The target is phosphoribosylglycineamide synthetase from Pseudomonadota.

Target sequence: MKVLVIGNGGREHALAWKAAQSPLVETVFVAPGNAGTALEPALQNVAISVTDIPALLDFAQNEKDRSDHRRPGSAAGERRG

Starting nanobody, numbered sequentially along the chain: EVQLVESGGGLVQPGGSLRLSCAASGYTDSIAIMGWYRQAPGKGREFVAAINRDGITNYADSVKGRFTISRDNSKNTVYLQMNSLRAEDTAVYYCAALLAGLLLELYWGQGTQVTVSS

All structures and binding effects described here are computed predictions that only experiment could confirm.

The first design takes the starting nanobody as its template and mutates Leu106 to Met in CDR3, where the leucine contacts Ala60 and Gln61 on a target helix. The modelled interaction stays about the same. Met106 keeps Gln61 and trades Ala60 for Leu57, while binder Leu98 loses target Leu56. One long nonpolar side chain seems to serve as well as the other, and the template is unchanged.

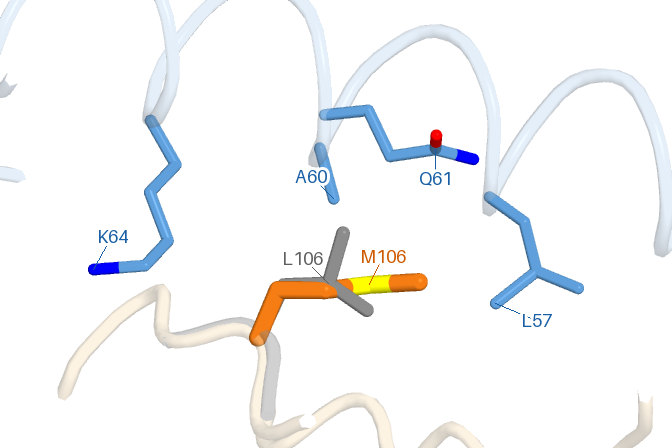
Leu106 to Met near target Leu57, Ala60 and Gln61, with the old side chain gray, the new one orange and target residues blue. Dashes in these pictures mark polar contacts in a single prediction; the text follows the consensus of the predictions, so the two can differ.

Design 2 combines Ala100 to Tyr with Leu104 to Trp, both in CDR3. Ala100 touches Leu4 and Ile6 on a target strand. Leu104 forms a backbone hydrogen bond with target Lys2 and contacts Lys2, Val3, Leu4, Phe29 and Glu63. The modelled interaction gets far weaker, and the nanobody cannot be placed reliably. The aromatic rings may crowd the strand, but their effects cannot be separated.

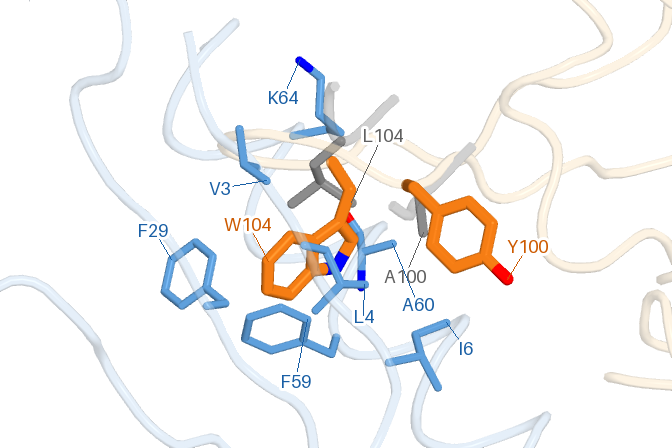
Ala100 to Tyr and Leu104 to Trp, overlaid on the template's pose near target Leu4, Ile6 and Phe29.

Design 3 mutates only Leu104 to Val, shortening the side chain that lies between the target's strands and helical Glu63. The modelled interaction weakens. The binding geometry becomes uncertain, so new contacts cannot be assigned. Valine, which branches close to the backbone, may fit poorly in the loop as it stands.

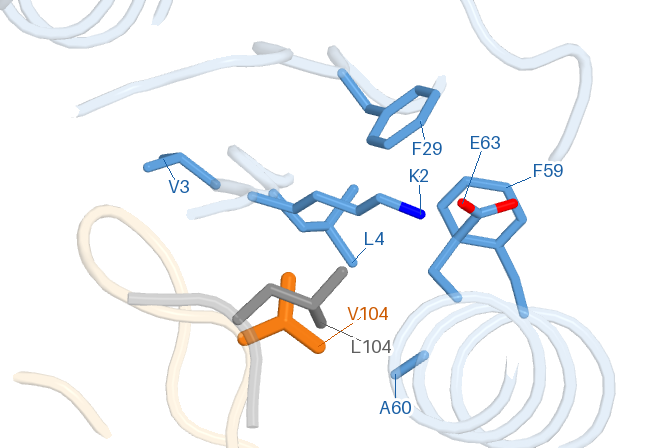
Leu104 to Val near target Lys2, Leu4, Phe29 and Glu63.

In design 4, Leu106 to Thr replaces the side chain against target Ala60 and Gln61. The result is a weaker modelled interaction, with no dependable placement. Since methionine is tolerated, the shorter, more polar threonine probably covers the helix less well.

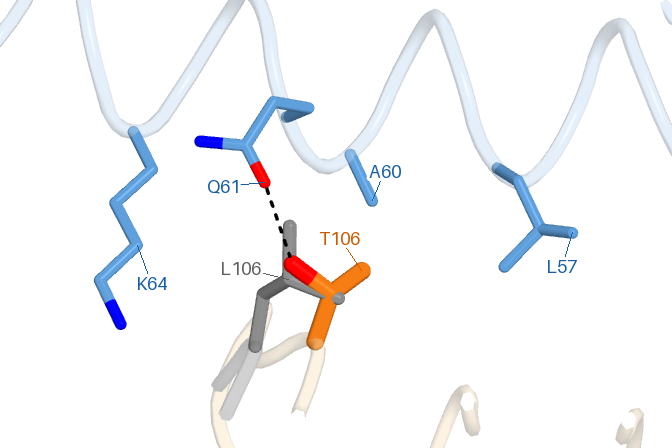
Leu106 to Thr near target Leu57, Ala60 and Gln61.

Design 5 makes two CDR2 mutations, Ile56 to Arg and Asn58 to Asp. Ile56 touches target Thr51 in a loop and Ile53 in the helix, while Asn58 touches Ile53 and Pro54. The modelled interaction is essentially unchanged. Arg56 hydrogen bonds to the Thr51 backbone and Asp58 keeps Pro54, but both lose Ile53, and binder Leu104 loses target Phe29. The new bond may offset the lost packing. Neither mutation is retained.

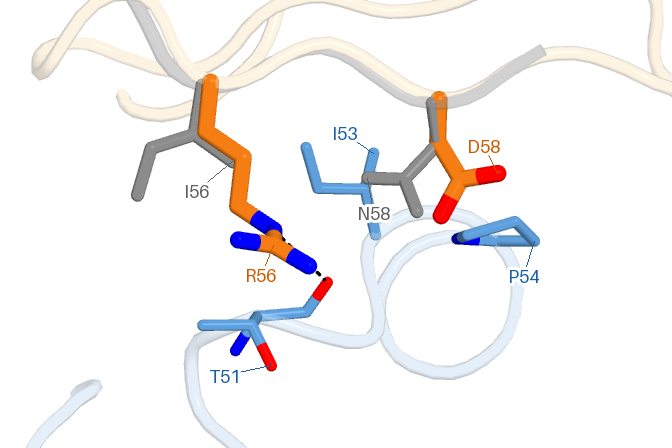
Ile56 to Arg and Asn58 to Asp near target Thr51, Ile53 and Pro54.

Design 6 pairs Leu104 to Thr with Leu106 to Lys. These leucines cover the target's strand around Lys2 and its helix at Ala60 and Gln61, respectively. The modelled interaction becomes much weaker, and no trustworthy arrangement emerges. Placing polar and charged groups at two hydrophobic contact positions is a likely cause, though the share of each is unknown.

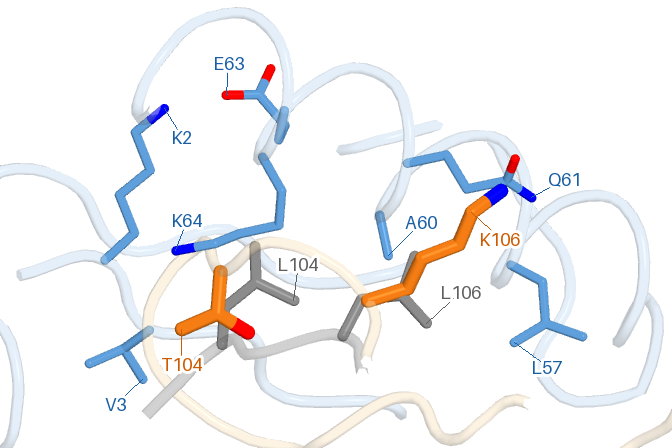
Leu104 to Thr and Leu106 to Lys, overlaid on the template's pose near target Lys2, Ala60 and Gln61.

Design 7 carries Asn58 to Tyr, beside target Ile53 and Pro54, and Leu104 to Met, against target Lys2, Val3, Leu4, Phe29 and Glu63. There is little change in the modelled interaction. Tyr58 touches only Pro54, while Met104 preserves the leucine's contacts and adds Phe59 and Ala60. A flexible nonpolar chain appears to fit at 104, but the pair offers no net benefit and is set aside.

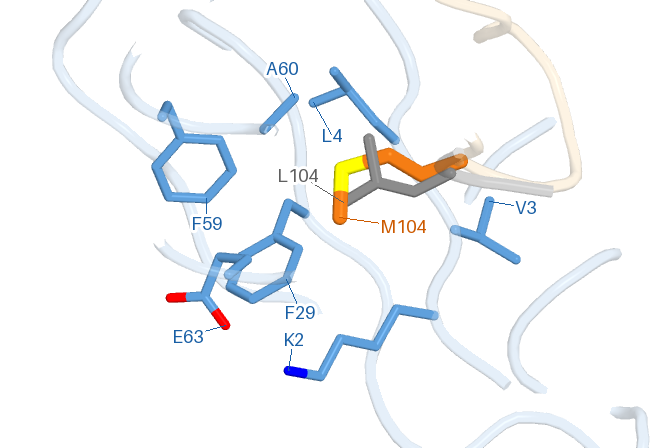
Leu104 to Met near target Leu4, Phe29, Phe59 and Ala60.

Design 8 combines Leu102 to Gly with Leu104 to Val. Leu102 only grazes target Lys2, Val3 and Leu4, whereas Leu104 rests against them and bonds to the Lys2 backbone. The modelled interaction gets stronger, and this design becomes the template. Gly102 forms a backbone hydrogen bond with target Leu4, and Ala100 exchanges its packing for a backbone bond with Ile6. Val104 keeps the Lys2 bond and trades Val3 and Phe29 for Phe59 and Ala60. Binder Leu98 leaves Ala60 and gains Leu4 and Ile6.

Because valine alone is unfavorable in design 3, the difference lies with Gly102, at least in this pairing. Its backbone freedom probably lets CDR3 align along the target strand, much as neighboring strands pair in a sheet.

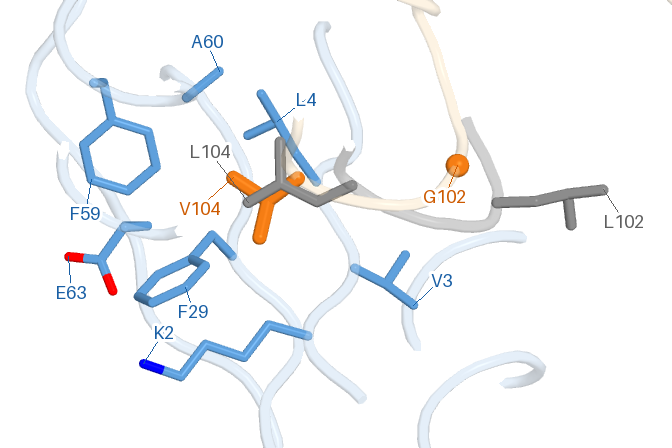
Leu102 to Gly and Leu104 to Val near target Lys2, Leu4, Phe59 and Ala60.

Design 9 mutates Glu105 to Gln in CDR3, where the glutamate forms a salt bridge with target Lys64. A stronger modelled interaction results, and Gln105 joins the template. It still touches Lys64, without the salt bridge. The contacts do not explain the gain, although a neutral amide may cost less to shield from water than a carboxylate.

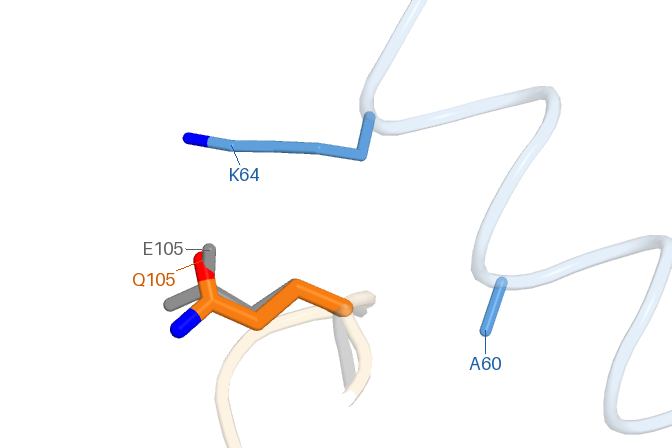
Glu105 to Gln near target Ala60 and Lys64.

In design 10, Gly101 to Phe alters a CDR3 residue that has only marginal contact with target Leu4 and Val5. The modelled interaction strengthens, and the mutation is carried forward. The ring meets Val3 and Val5 on the target strand and Leu15 and Ala19 on a helix, while binder Val104 gains target Phe29. Phenylalanine likely covers a hydrophobic patch that glycine, with no side chain, leaves open.

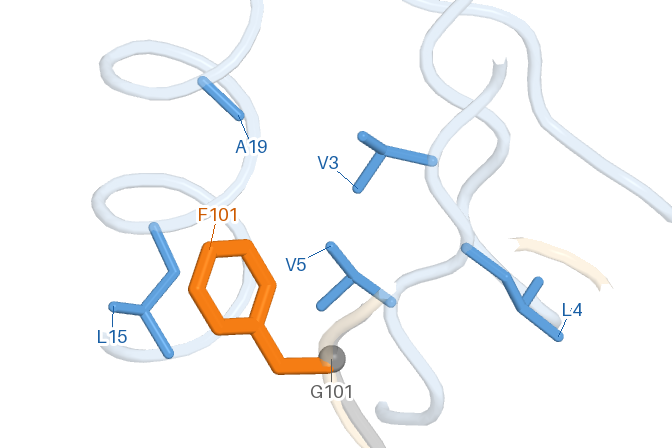
Gly101 to Phe near target Val3, Val5, Leu15 and Ala19.

Design 11 mutates Thr57 to Ser in CDR2, where the threonine just brushes target Ile53. The modelled interaction holds level, and the template stands. Serine is equally peripheral, suggesting that the lost methyl group contributes little.

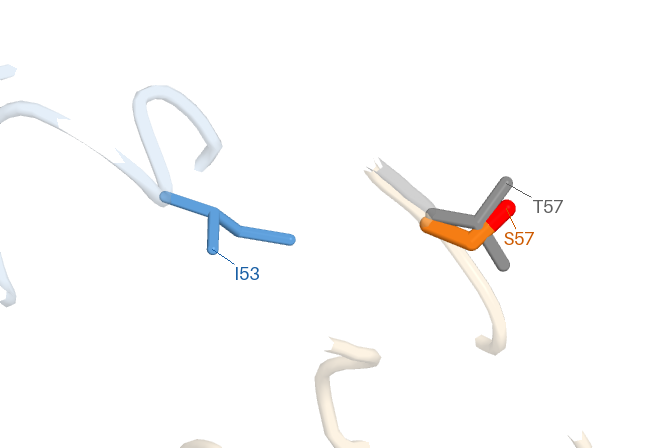
Thr57 to Ser near target Ile53.

Design 12 introduces Leu98 to Arg in CDR3. The leucine bridges Leu4 and Ile6 on the target strand and Leu56 and Leu57 on the helix. The modelled interaction gets weaker. Arg98 keeps the strand contacts but replaces the helix packing with hydrogen bonds to the Leu56 and Phe59 backbone, and binder Val104 loses Phe59. Those bonds probably cannot repay the cost of burying a charge among nonpolar residues.

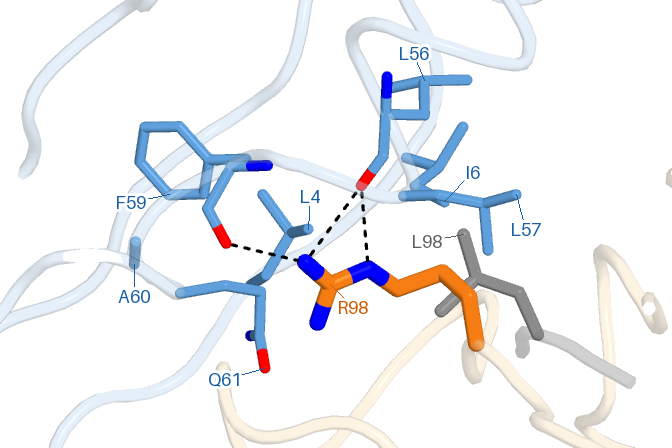
Leu98 to Arg near target Leu4, Ile6, Leu56, Leu57 and Phe59.

Design 13 changes Thr57 to Phe, again at the position that skims target Ile53. No clear shift appears in the modelled interaction, and the mutation is not kept. The ring makes hardly any contact, and binder Asn58 loses Ile53. With small and large residues both tolerated, this side chain probably points away from the interface.

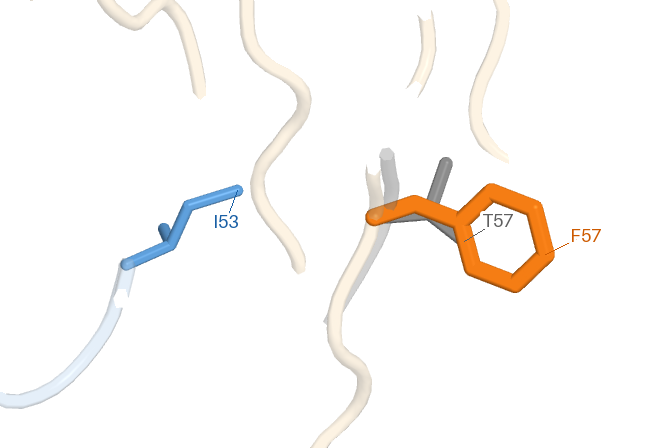
Thr57 to Phe near target Ile53.

Design 14 combines Val104 to Ile with Gln105 to Glu. Val104 contacts target Lys2, Leu4, Phe29, Phe59, Ala60 and Glu63, and Gln105 touches Lys64. The pair weakens the modelled interaction. Ile104 retains the valine's contacts, Glu105 restores the salt bridge, and binder Leu98 gains target Ala60, so the contacts alone do not account for the decline. Reversing the mutation from design 9 plausibly contributes, but the isoleucine's effect is not isolated.

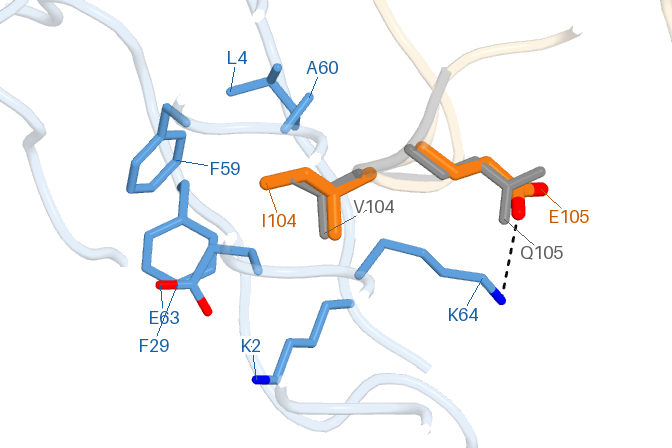
Val104 to Ile and Gln105 to Glu near target Leu4, Phe59 and Lys64.

Design 15 pairs Ile56 to Glu, against target Thr51 and Ile53, with Val104 to Phe, in the pocket lined by target Leu4, Phe29 and Phe59. The modelled interaction weakens sharply. Glu56 loses Ile53, and binder Leu106 loses a contact it has with target Leu57 in the template. Phe104 keeps the valine's contacts and adds Val3. Crowding by the ring, an acid beside a nonpolar surface, or both could be responsible.

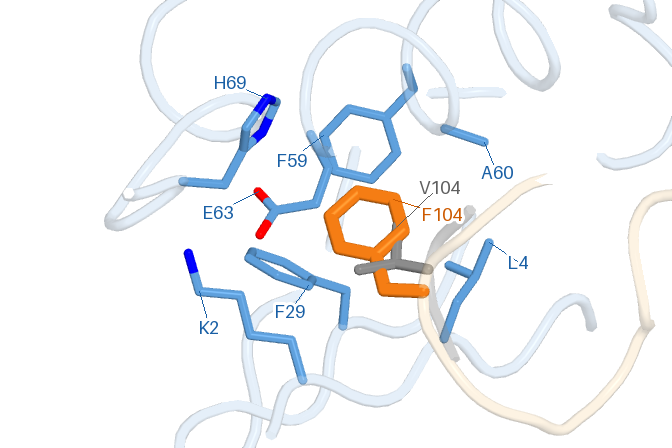
Val104 to Phe near target Leu4, Phe29, Phe59 and Glu63.

In design 16, Ala100 to Pro changes the residue whose backbone bonds to target Ile6. The modelled interaction is comparable to the template's, and the template stays. The bond survives, presumably through the carbonyl, since proline has no amide hydrogen. Binder Asp29 gains a salt bridge with target Arg11, while binder Leu98 loses target Leu4 and Leu57, and these changes may cancel.

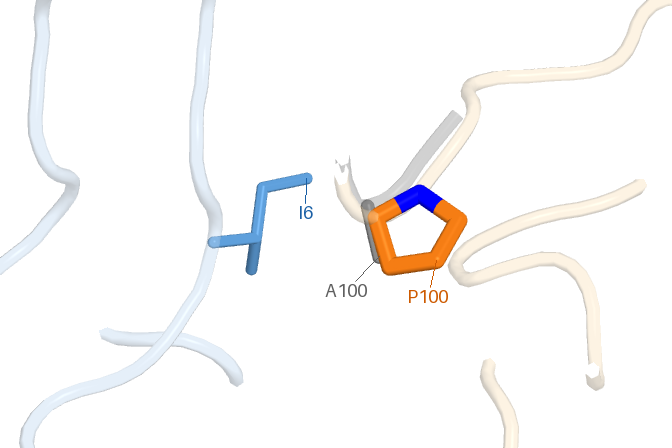
Ala100 to Pro near target Ile6.

Design 17 mutates Ala100 to Val at the same backbone link to target Ile6. Here the modelled interaction is weaker. The bond persists, but binder Leu98 loses target Leu4 and binder Val104 loses target Phe29. Since proline is tolerated, branching next to the backbone may matter more than size, perhaps by shifting the loop.

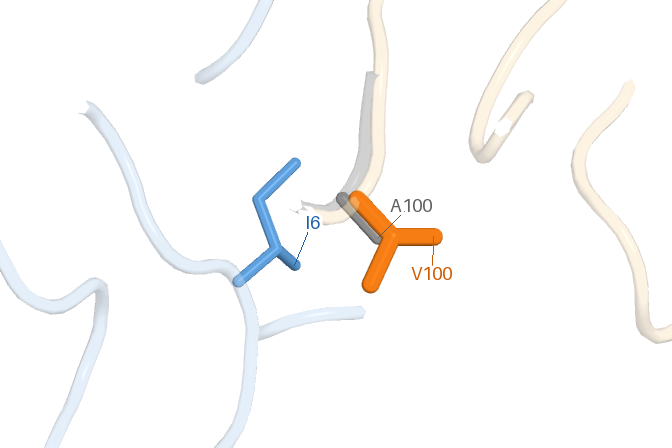
Ala100 to Val near target Ile6.

Design 18 mutates Asn58 to Phe, where the asparagine touches target Ile53 and Pro54. The modelled interaction remains much as before, and the mutation is not adopted. Phe58 meets the same residues, suggesting that this edge of the site gains little from extra hydrophobic bulk.

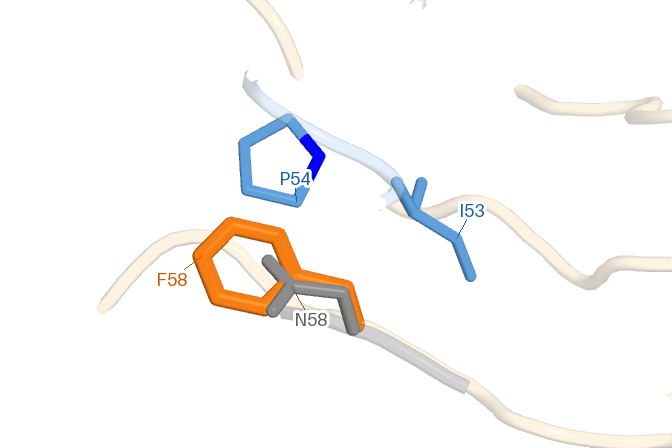
Asn58 to Phe near target Ile53 and Pro54.

The best overall is design 10, which carries Gly101 to Phe, Leu102 to Gly, Leu104 to Val and Glu105 to Gln. Its modelled interaction is far stronger than the starting nanobody's, and its interface is predicted with confidence.

Final sequence: EVQLVESGGGLVQPGGSLRLSCAASGYTDSIAIMGWYRQAPGKGREFVAAINRDGITNYADSVKGRFTISRDNSKNTVYLQMNSLRAEDTAVYYCAALLAFGLVQLYWGQGTQVTVSS

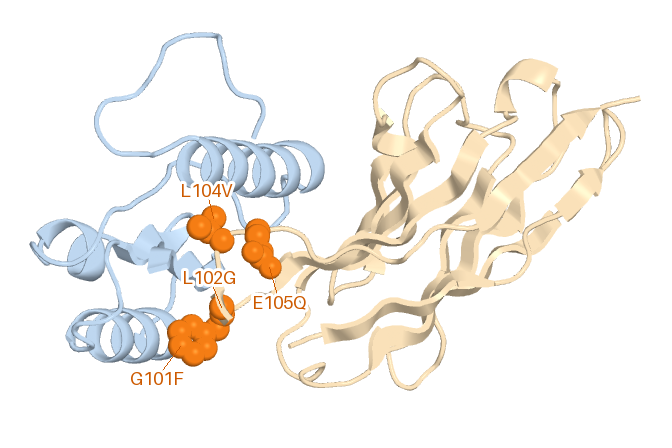
The final complex, with the target pale blue, the binder pale orange and side chains that differ from the start shown as orange spheres.

For this target, the predictions favor a CDR3 that runs along the first strand, with backbone hydrogen bonds from binder positions 100, 102 and 104 to target Ile6, Leu4 and Lys2. They favor alanine or proline at 100, an aromatic ring at 101 reaching toward target Leu15 and Ala19, and glycine at 102 together with valine at 104. Leucine at 98 bridges strand and helix, a long nonpolar residue suits 106, and neutral glutamine is preferred at 105. Binder Ile33, Tyr37, Phe47, Asn52 and Ile56 cover the target from Thr51 to Gln61, while positions 57 and 58 tolerate varied side chains without a predicted gain.

The predictions disfavor arginine at 98, valine at 100, threonine at 106, and valine at 104 while Leu102 remains. Aromatic or polar residues at 104 also warrant caution, although they appear only alongside other mutations. Added hydrogen bonds or salt bridges from side chains bring no predicted advantage by themselves, and the favored design relies instead on backbone pairing and well-fitted hydrophobic contacts.